Fitting a nanobody to Rosistilla ribonuclease HI

How do you cover a greasy patch of protein while also satisfying the charges around it? This site on ribonuclease HI from Rosistilla poses that problem. Its helices, strands and loops present aromatic and aliphatic side chains alongside arginines and acids, and any polar group that a binder shields from water needs a new partner.

The target sequence: MVAALPEYLLVCETRLDEEDRHHWRFSLETILGQSVVEASDHEPCDLNRLALLAVVRGLEALDGPSCVTMMCSNRYVIHGLRNGLSAWRETRFSWDHFGRMVTIPNADLWRRIDRALDIHQVSTCWLSAAFLSQGRNAARMPESRPAPLDRIRKWLAGQAVADTPTFAVA

The starting nanobody: QVQLVESGGGLVQPGGSLRLSCAASGFNLDDYFMNWYRQVPGQGLEWVTSIIFVRITFYADSVKGRFTVSRDNPKSTVSLQMNSLKPEDTGVYYCMALSSLNPGDRHWGQGTQVTVSS

Predicted complex (target, then binder):
């Protein structure tokens, strides 16, 4: 049977709580904007590892093979998925450092992502956090908030008209 | 040199259909949201529809169910199929490419006139 895989949007973010502790957050929703599952937690790690945790936990939350559009604003995650992963697979998530093989940073999480990519079809989208903030500091948004697609839709709709688009002919 | 060129506008009777096209040149659509806005007489620019990435679409309530947006990134084109057109849909339709990476990086087309009149 050649049925299409279920399609989801996975939005991965980080935020600060009231004590300036960093939380990872993922939101899974259908491409029509219906929330499926979301989760958030604090981890005492740097922002790159934190963003990667959001991706790992989001992909692992899927209950079967899926077609996933993953969105995040973290450059390290996007670069790793688009440019790094294939090379890391060949070197078993290590690199040569003066004749010795040393594991790459966050190799544990990259291996989990690689396993998820054997199951799911994942496309990456680099998304500025500005699209999700609605004029607030996205890092400090409350944990409970509208679904990511609804936030993006409102952003796009709210950009109507106020600007003076350039219609000049060269 | 970045350009967006809309085409496909025209005069049509109520209940008719038109297909607008937006051809992009001078940049790669891969990291852009593609959008349609319209200038309706007596009102400012109104958001009509957006397609983010390949298949995620948003529609204004006034056009939902009647309009369908699509994109073909290899051909650098975006299309807007407009069915069941109403006099209220009359206006100049603009294609707008908006960088997902930087909201300040946006490009507008010249517009194409759509007139729905009996």
């Amino acid at each position: 049977m050649v049925a299409a895989l279920p399609e989801y949007l996975l939005v991965c973010e980080t935020r600060l709580d009231e004590e300036d502790r960093h939380h990872w957050r993922f939101s899974l929703e259908t491409i029509l904007g219906q929330s499926v599952v979301e989760a958030s937690d604090h981890e005492p790690c740097d922002l790159n590892r934190l963003a990667l945790l959001a991706v790992v936990r989001g992909l692992e939350a899927l209950d079967g093979p899926s077609c996933v559009t993953m969105m995040c604003s973290n450059r390290y995650v996007i670069h790793g998925l688009r440019n790094g992963l294939s090379a890391w697979r060949e070197t078993r998530f290590s690199w040569d450092h003066f004749g010795r093989m040393v594991t790459i940073p966050n190799a544990d999480l990259w291996r989990r992502i690689d396993r998820a990519l054997d199951i799911h079809q994942v496309s990456t989208c680099w998304l500025s956090a500005a699209f999700l903030s609605q004029g607030r500091n996205a890092a400090r948004m409350p944990e409970s908030r509208p679904a990511p697609l609804d936030r993006i839709r409102k952003w796009l709709a709210g950009q109507a008209v106020a600007d003076t688009p350039t219609f000049a002919v060269a | 040199q970045v350009q967006l060129v809309e085409s496909g506008g025209g005069l049509v009777q109520p209940g008719g259909s038109l297909r607008l096209s937006c051809a992009a040149s001078g940049f790669n659509l891969d990291d852009y949201f593609m959008n349609w806005y319209r200038q309706v007489p007596g009102q400012g620019l109104e958001w009509v529809t957006s397609i983010i990435f390949v298949r995620i679409t948003f529609y204004a309530d006034s056009v939902k169910g009647r309009f369908t947006v699509s994109r073909d990134n290899p051909k650098s084109t975006v299309s807007l199929q407009m069915n069941s057109l109403k006099p209220e849909d009359t206006g100049v339709y603009y294609c707008m490419a908006l960088s997902s990476l930087n909201p300040g990086d946006r490009h507008w087309g010249q517009g194409t006139q759509v007139t729905v009149s009996s």

Numbering runs sequentially along each chain rather than by an antibody scheme. Every structure and outcome here is computed, and none is measured in an experiment. Each variant is built on the best design so far, called the parent sequence, and compared with it. All substitutions are in the nanobody.

What does F58L/L98I do? In CDR2, F58 lies against target L149, I152, R153 and L156, while L98 in CDR3 meets target F131 and W155. The variant is predicted to bind better and becomes the parent sequence. L58 keeps only L149 and R153, I98 keeps its partners, and target L156 now touches the nanobody's W47 instead of F33. A smaller residue at 58 may let the framework settle against the helix, though either substitution could be responsible.

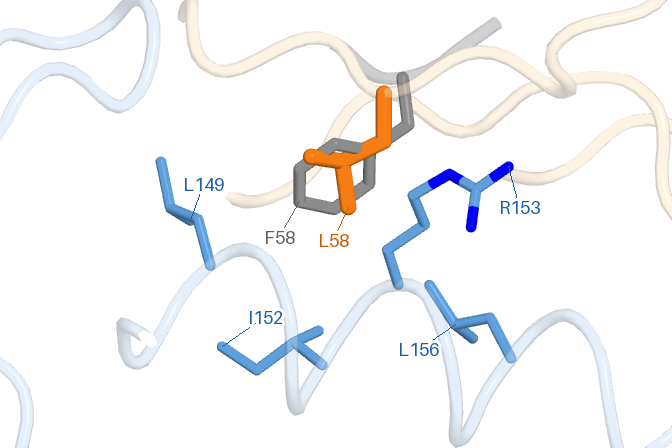
F58L beside target L149, I152, R153 and L156, with the old side chain gray, the new one orange and target residues blue. In every panel, a dashed line is a polar contact in that particular model; the text goes by what most predictions agree on, which may be fewer bonds.

How does F33Y/S50K fare? F33 in CDR1 rests on target L127 and F131, and S50 in CDR2 only grazes target L156. The pair is computed to be strongly unfavorable. No reliable pose emerges, so there are no new contacts to read. A long, charged lysine may be hard to accommodate beside a leucine, and the tyrosine hydroxyl could add to the cost.

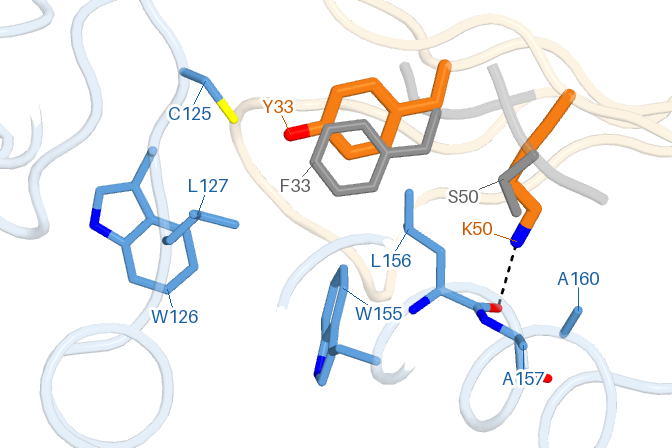
F33Y/S50K, with target residues including L127, W155 and L156.

What about R55S/P103S? R55 in CDR2 forms a salt bridge with target E7, and P103 in CDR3 nestles against target S128, F131 and W155. Predicted binding is far worse. S55 hardly reaches E7, S103 retains only W155, and the nanobody's I98 loses F131. The lost charge pair and the thinner packing could both contribute.

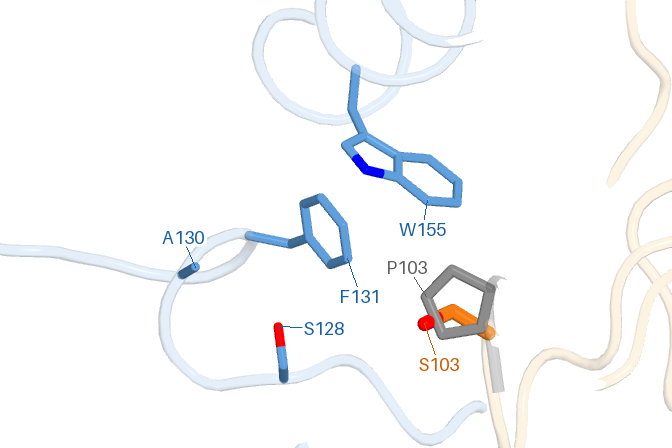
P103S near target S128, A130, F131 and W155.

What follows from N35L/R55Y? N35 in CDR1 just brushes target L156, while R55 pairs with target E7. This variant is predicted to bind worse. L35 now packs against L156, and Y55 touches target I31 and hydrogen bonds to T69. These additions apparently do not repay the missing salt bridge, although L35 may carry its own cost.

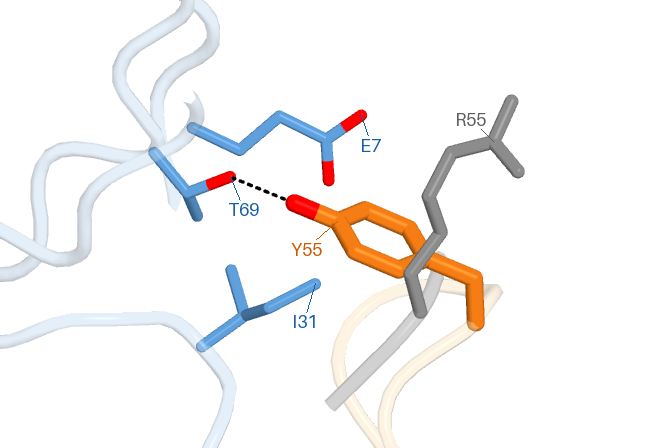
R55Y with target E7, I31 and T69.

How does the site respond to L58Y/L101F? L58 contacts target L149 and R153, and L101 in CDR3 leans on target W126. The change is computed to be unfavorable. Y58 hydrogen bonds to the L149 backbone and F101 still meets W126, but the nanobody's Y59 loses its backbone hydrogen bond to R153, and its I52 and I56 lose packing. The larger ring at 58 may disturb its CDR2 neighbors.

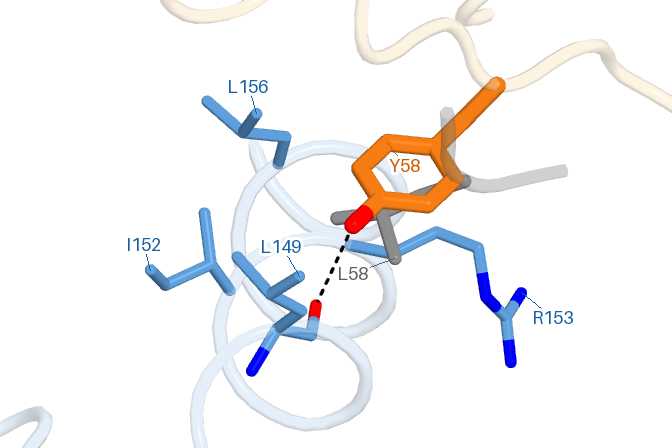
L58Y alongside target L149, I152, R153 and L156.

What happens with F33I/L101E? F33 sits on target L127 and F131, and L101 on target W126. The result is computed to be favorable, and both substitutions enter the parent sequence. I33 keeps only F131, and E101 still lies against W126, presumably through its methylene groups. Some CDR2 packing also disappears, so the contacts do not explain the gain.

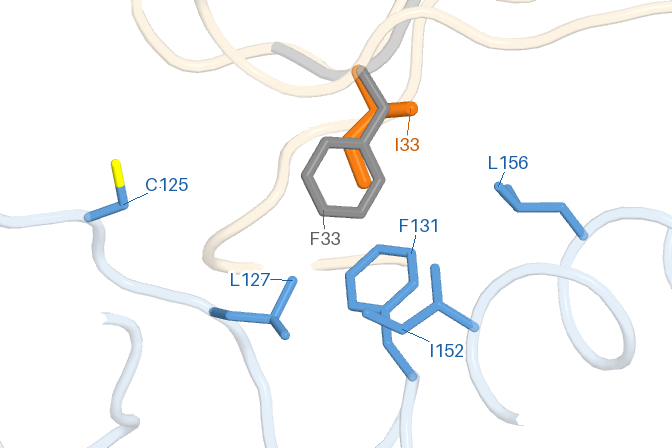
F33I among target C125, L127, F131, I152 and L156.

Where does P103F/R106T lead? Within CDR3, P103 touches target S128, F131 and W155, and R106 hydrogen bonds to target Q159. The variant is predicted to bind much worse and cannot be placed on the target with confidence. Proline restricts the backbone and takes little room, so phenylalanine may both loosen and crowd the loop, while threonine probably falls short of Q159.

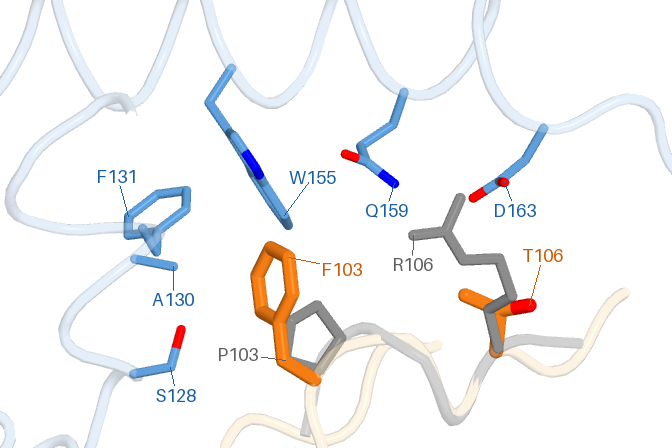
P103F/R106T, with target residues including F131, W155, Q159 and D163.

What is the effect of S100D/E101Y? S100 in CDR3 hydrogen bonds to the target backbone at W126 and S128, while E101 rests against W126. The computed effect is strongly unfavorable. Both new residues merely skim the surface, those hydrogen bonds vanish, and framework D61 loses its salt bridge to target R153. Aspartate cannot donate a hydrogen bond as the serine hydroxyl does, which may help unseat the loop.

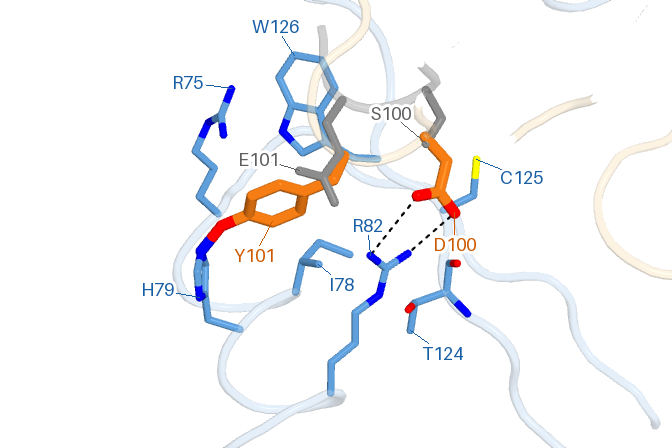
S100D/E101Y near target R82, T124, C125 and W126.

How about I33T/P103S? Both original residues contact target F131, and P103 also meets S128 and W155. Binding is predicted to be far worse. T33 still reaches F131, but S103 holds only W155, and the nanobody's S100 loses its hydrogen bond to target W126. P103S has now fared badly with different companions, which points to the proline without isolating it.

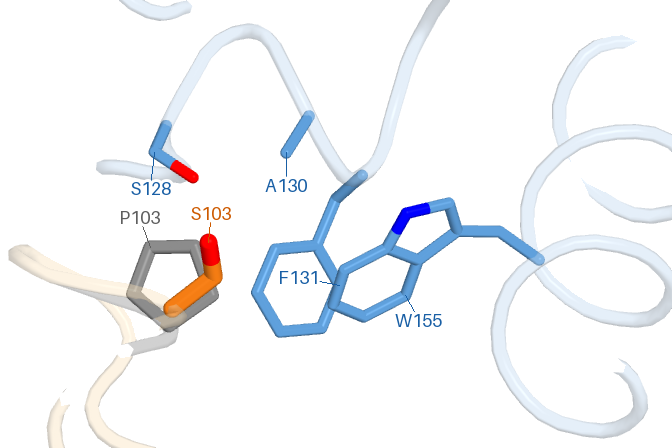
P103S beside target S128, A130, F131 and W155.

What comes of F53V/I56T in CDR2? F53 covers target M71 and C125, and I56 touches target L9 and L149. Predicted binding is essentially unchanged, so the parent sequence stays. V53 meets target T69 and C125, and T56 keeps L149. Elsewhere, the nanobody's I52 and R55 gain packing while its D61 salt bridge is lost. These positions seem to tolerate smaller side chains, perhaps because gains and losses cancel.

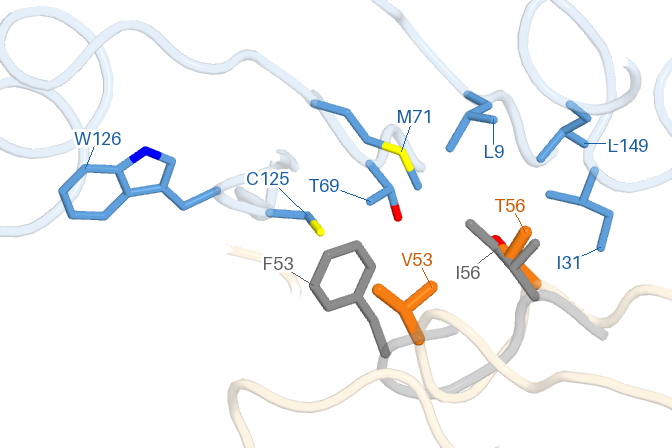
F53V/I56T with target L9, T69, M71, C125 and L149.

How does R55Y/E101D compare? R55 makes its salt bridge with target E7, and E101 lies on target W126. This pair is computed to be unfavorable. Y55 touches target E7 and I31 but offers no positive charge, and the shorter D101 scarcely reaches W126. Lost charge at one position and lost reach at the other are both plausible causes.

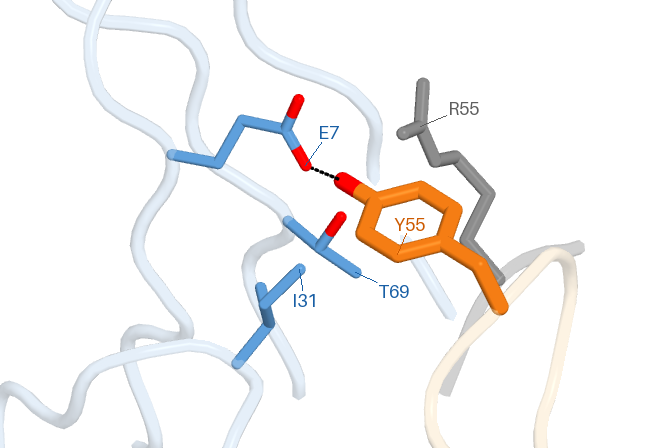
R55Y next to target E7, I31 and T69.

What does F53L/E101I bring? F53 contacts target M71 and C125, and E101 contacts target W126. The variant is predicted to bind better and is carried forward as the parent sequence. L53 keeps C125, the neighboring I52 takes over M71, and I101 stays on W126. In CDR1, D31 regains a salt bridge with target R82 that the starting design has. Isoleucine may suit the tryptophan ring better than an acid does, and leucine may give CDR2 room to settle.

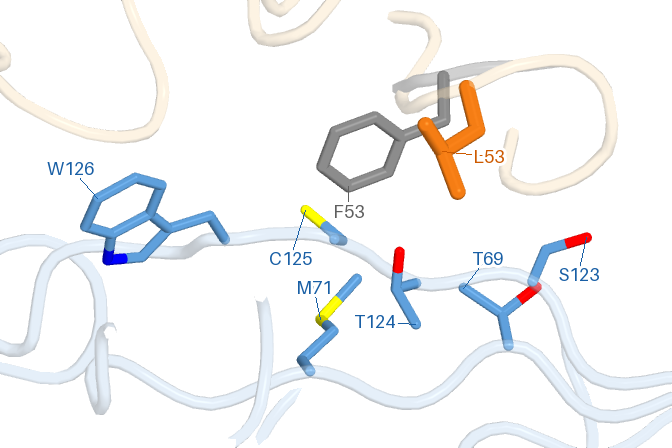
F53L near target T69, M71, C125 and W126.

And D31S/I52L? D31 pairs with target R82, and I52 in CDR2 presses on target M71. Here predicted binding is worse. S31 has no steady partner, L52 makes only glancing contact, and the nanobody's R55 loses its salt bridge to target E7. Serine removes a charge, and moving the side chain's branch point at 52 may reposition CDR2.

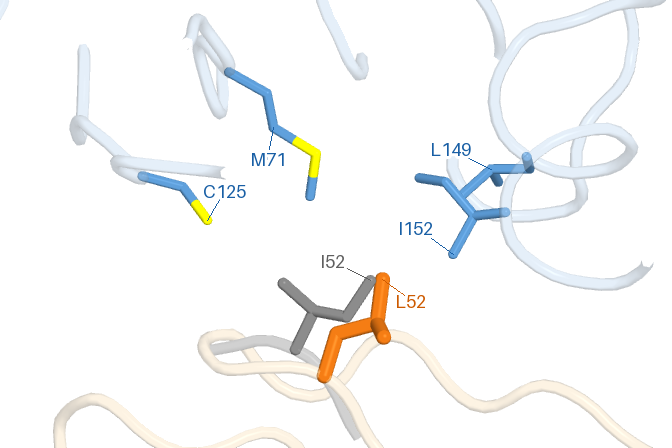
I52L among target M71, C125, L149 and I152.

What results from R55Y/P103K? R55 is paired with target E7, and P103 is tucked against target S128, F131 and W155. The combination is computed to be highly unfavorable. The nanobody shifts, leaving Y55 on target E7 and C67 and K103 on W126, and framework contacts with target P165 and F167 are lost. A flexible, charged lysine probably fits poorly where proline meets the aromatic rings, and the salt bridge is gone too.

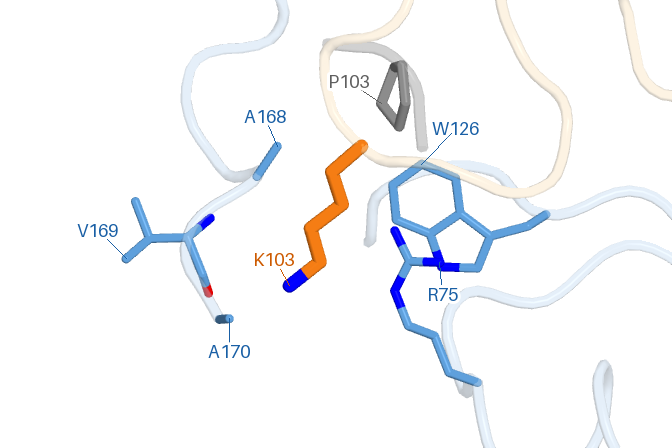
P103K, with the old binder laid onto the new pose, near target R75, W126, A168, V169 and A170.

How does R55L/I98Y turn out? R55 again starts on target E7, and I98 lies against target F131 and W155. The variant is predicted to bind much worse. L55 makes only faint contact, Y98 keeps W155 alone, and the nanobody's P103 also loses F131. Tyrosine may be too bulky for a spot that accepts leucine or isoleucine, compounding the loss of the charge pair.

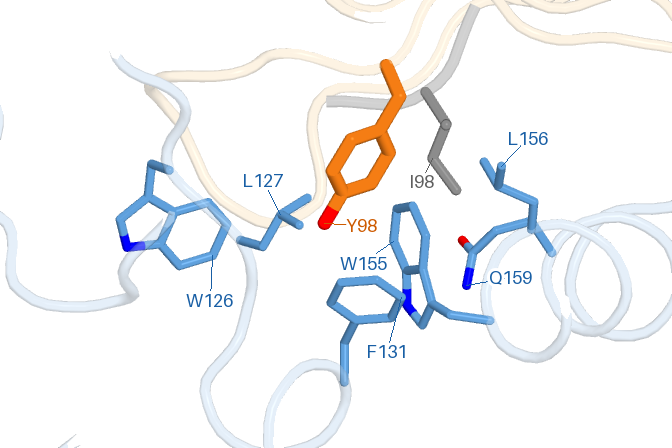
I98Y with target L127, F131, W155 and L156.

What does I33V/S50W change? I33 touches target F131, and S50 sits just within reach of target L156. The computed outcome is strongly unfavorable, with no trustworthy pose. Both variants that enlarge position 50 end this way, suggesting little room there, although each also alters position 33.

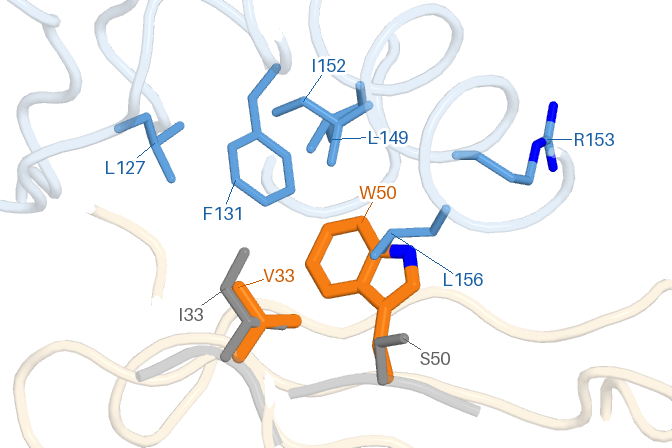
I33V/S50W, with target residues including F131, I152, R153 and L156.

The best design overall is the F53L/E101I variant, which differs from the start by F33I/F53L/L58 in place of F58, together with L98I/L101I. It is predicted to bind far better than the starting nanobody, and its interface is modelled with confidence.

Its sequence: QVQLVESGGGLVQPGGSLRLSCAASGFNLDDYIMNWYRQVPGQGLEWVTSIILVRITLYADSVKGRFTVSRDNPKSTVSLQMNSLKPEDTGVYYCMAISSINPGDRHWGQGTQVTVSS

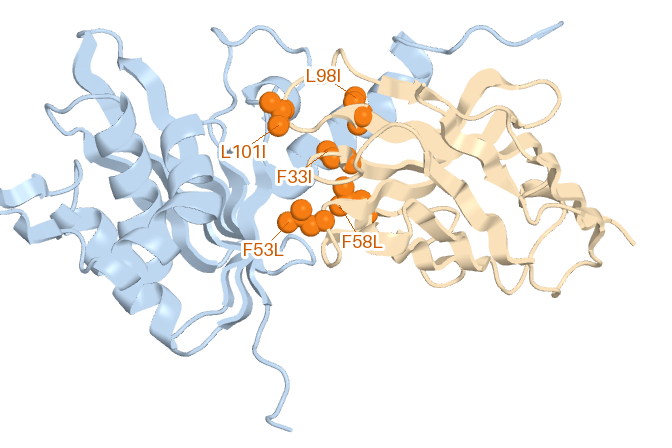
The whole final complex, with the target pale blue, the binder pale orange and side chains that differ from the start as orange spheres.

For this target, the predictions favor medium-sized aliphatic side chains on the hydrophobic surface: I33 on target F131, I98 on F131 and W155, I101 on W126, L53 on C125, and L58 on L149 and R153. They favor keeping the nanobody's compact P103 against target F131 and W155, its S100 bonded to the target backbone, and its I52 on target M71. Framework residues Y37, L45, W47, Y94 and W108 supply further contacts, though no variant tests them.

The predictions also favor matched charges, with the nanobody's R55 facing target E7, D31 facing R82, D61 facing R153 and R106 facing D163. Because substitutions come in pairs, any lesson about a single position is an inference. Within that limit, the changes to avoid are large residues at 50, aromatic rings at 58, 98 or 101, an acid at 100, and the loss of either the arginine at 55 or the proline at 103.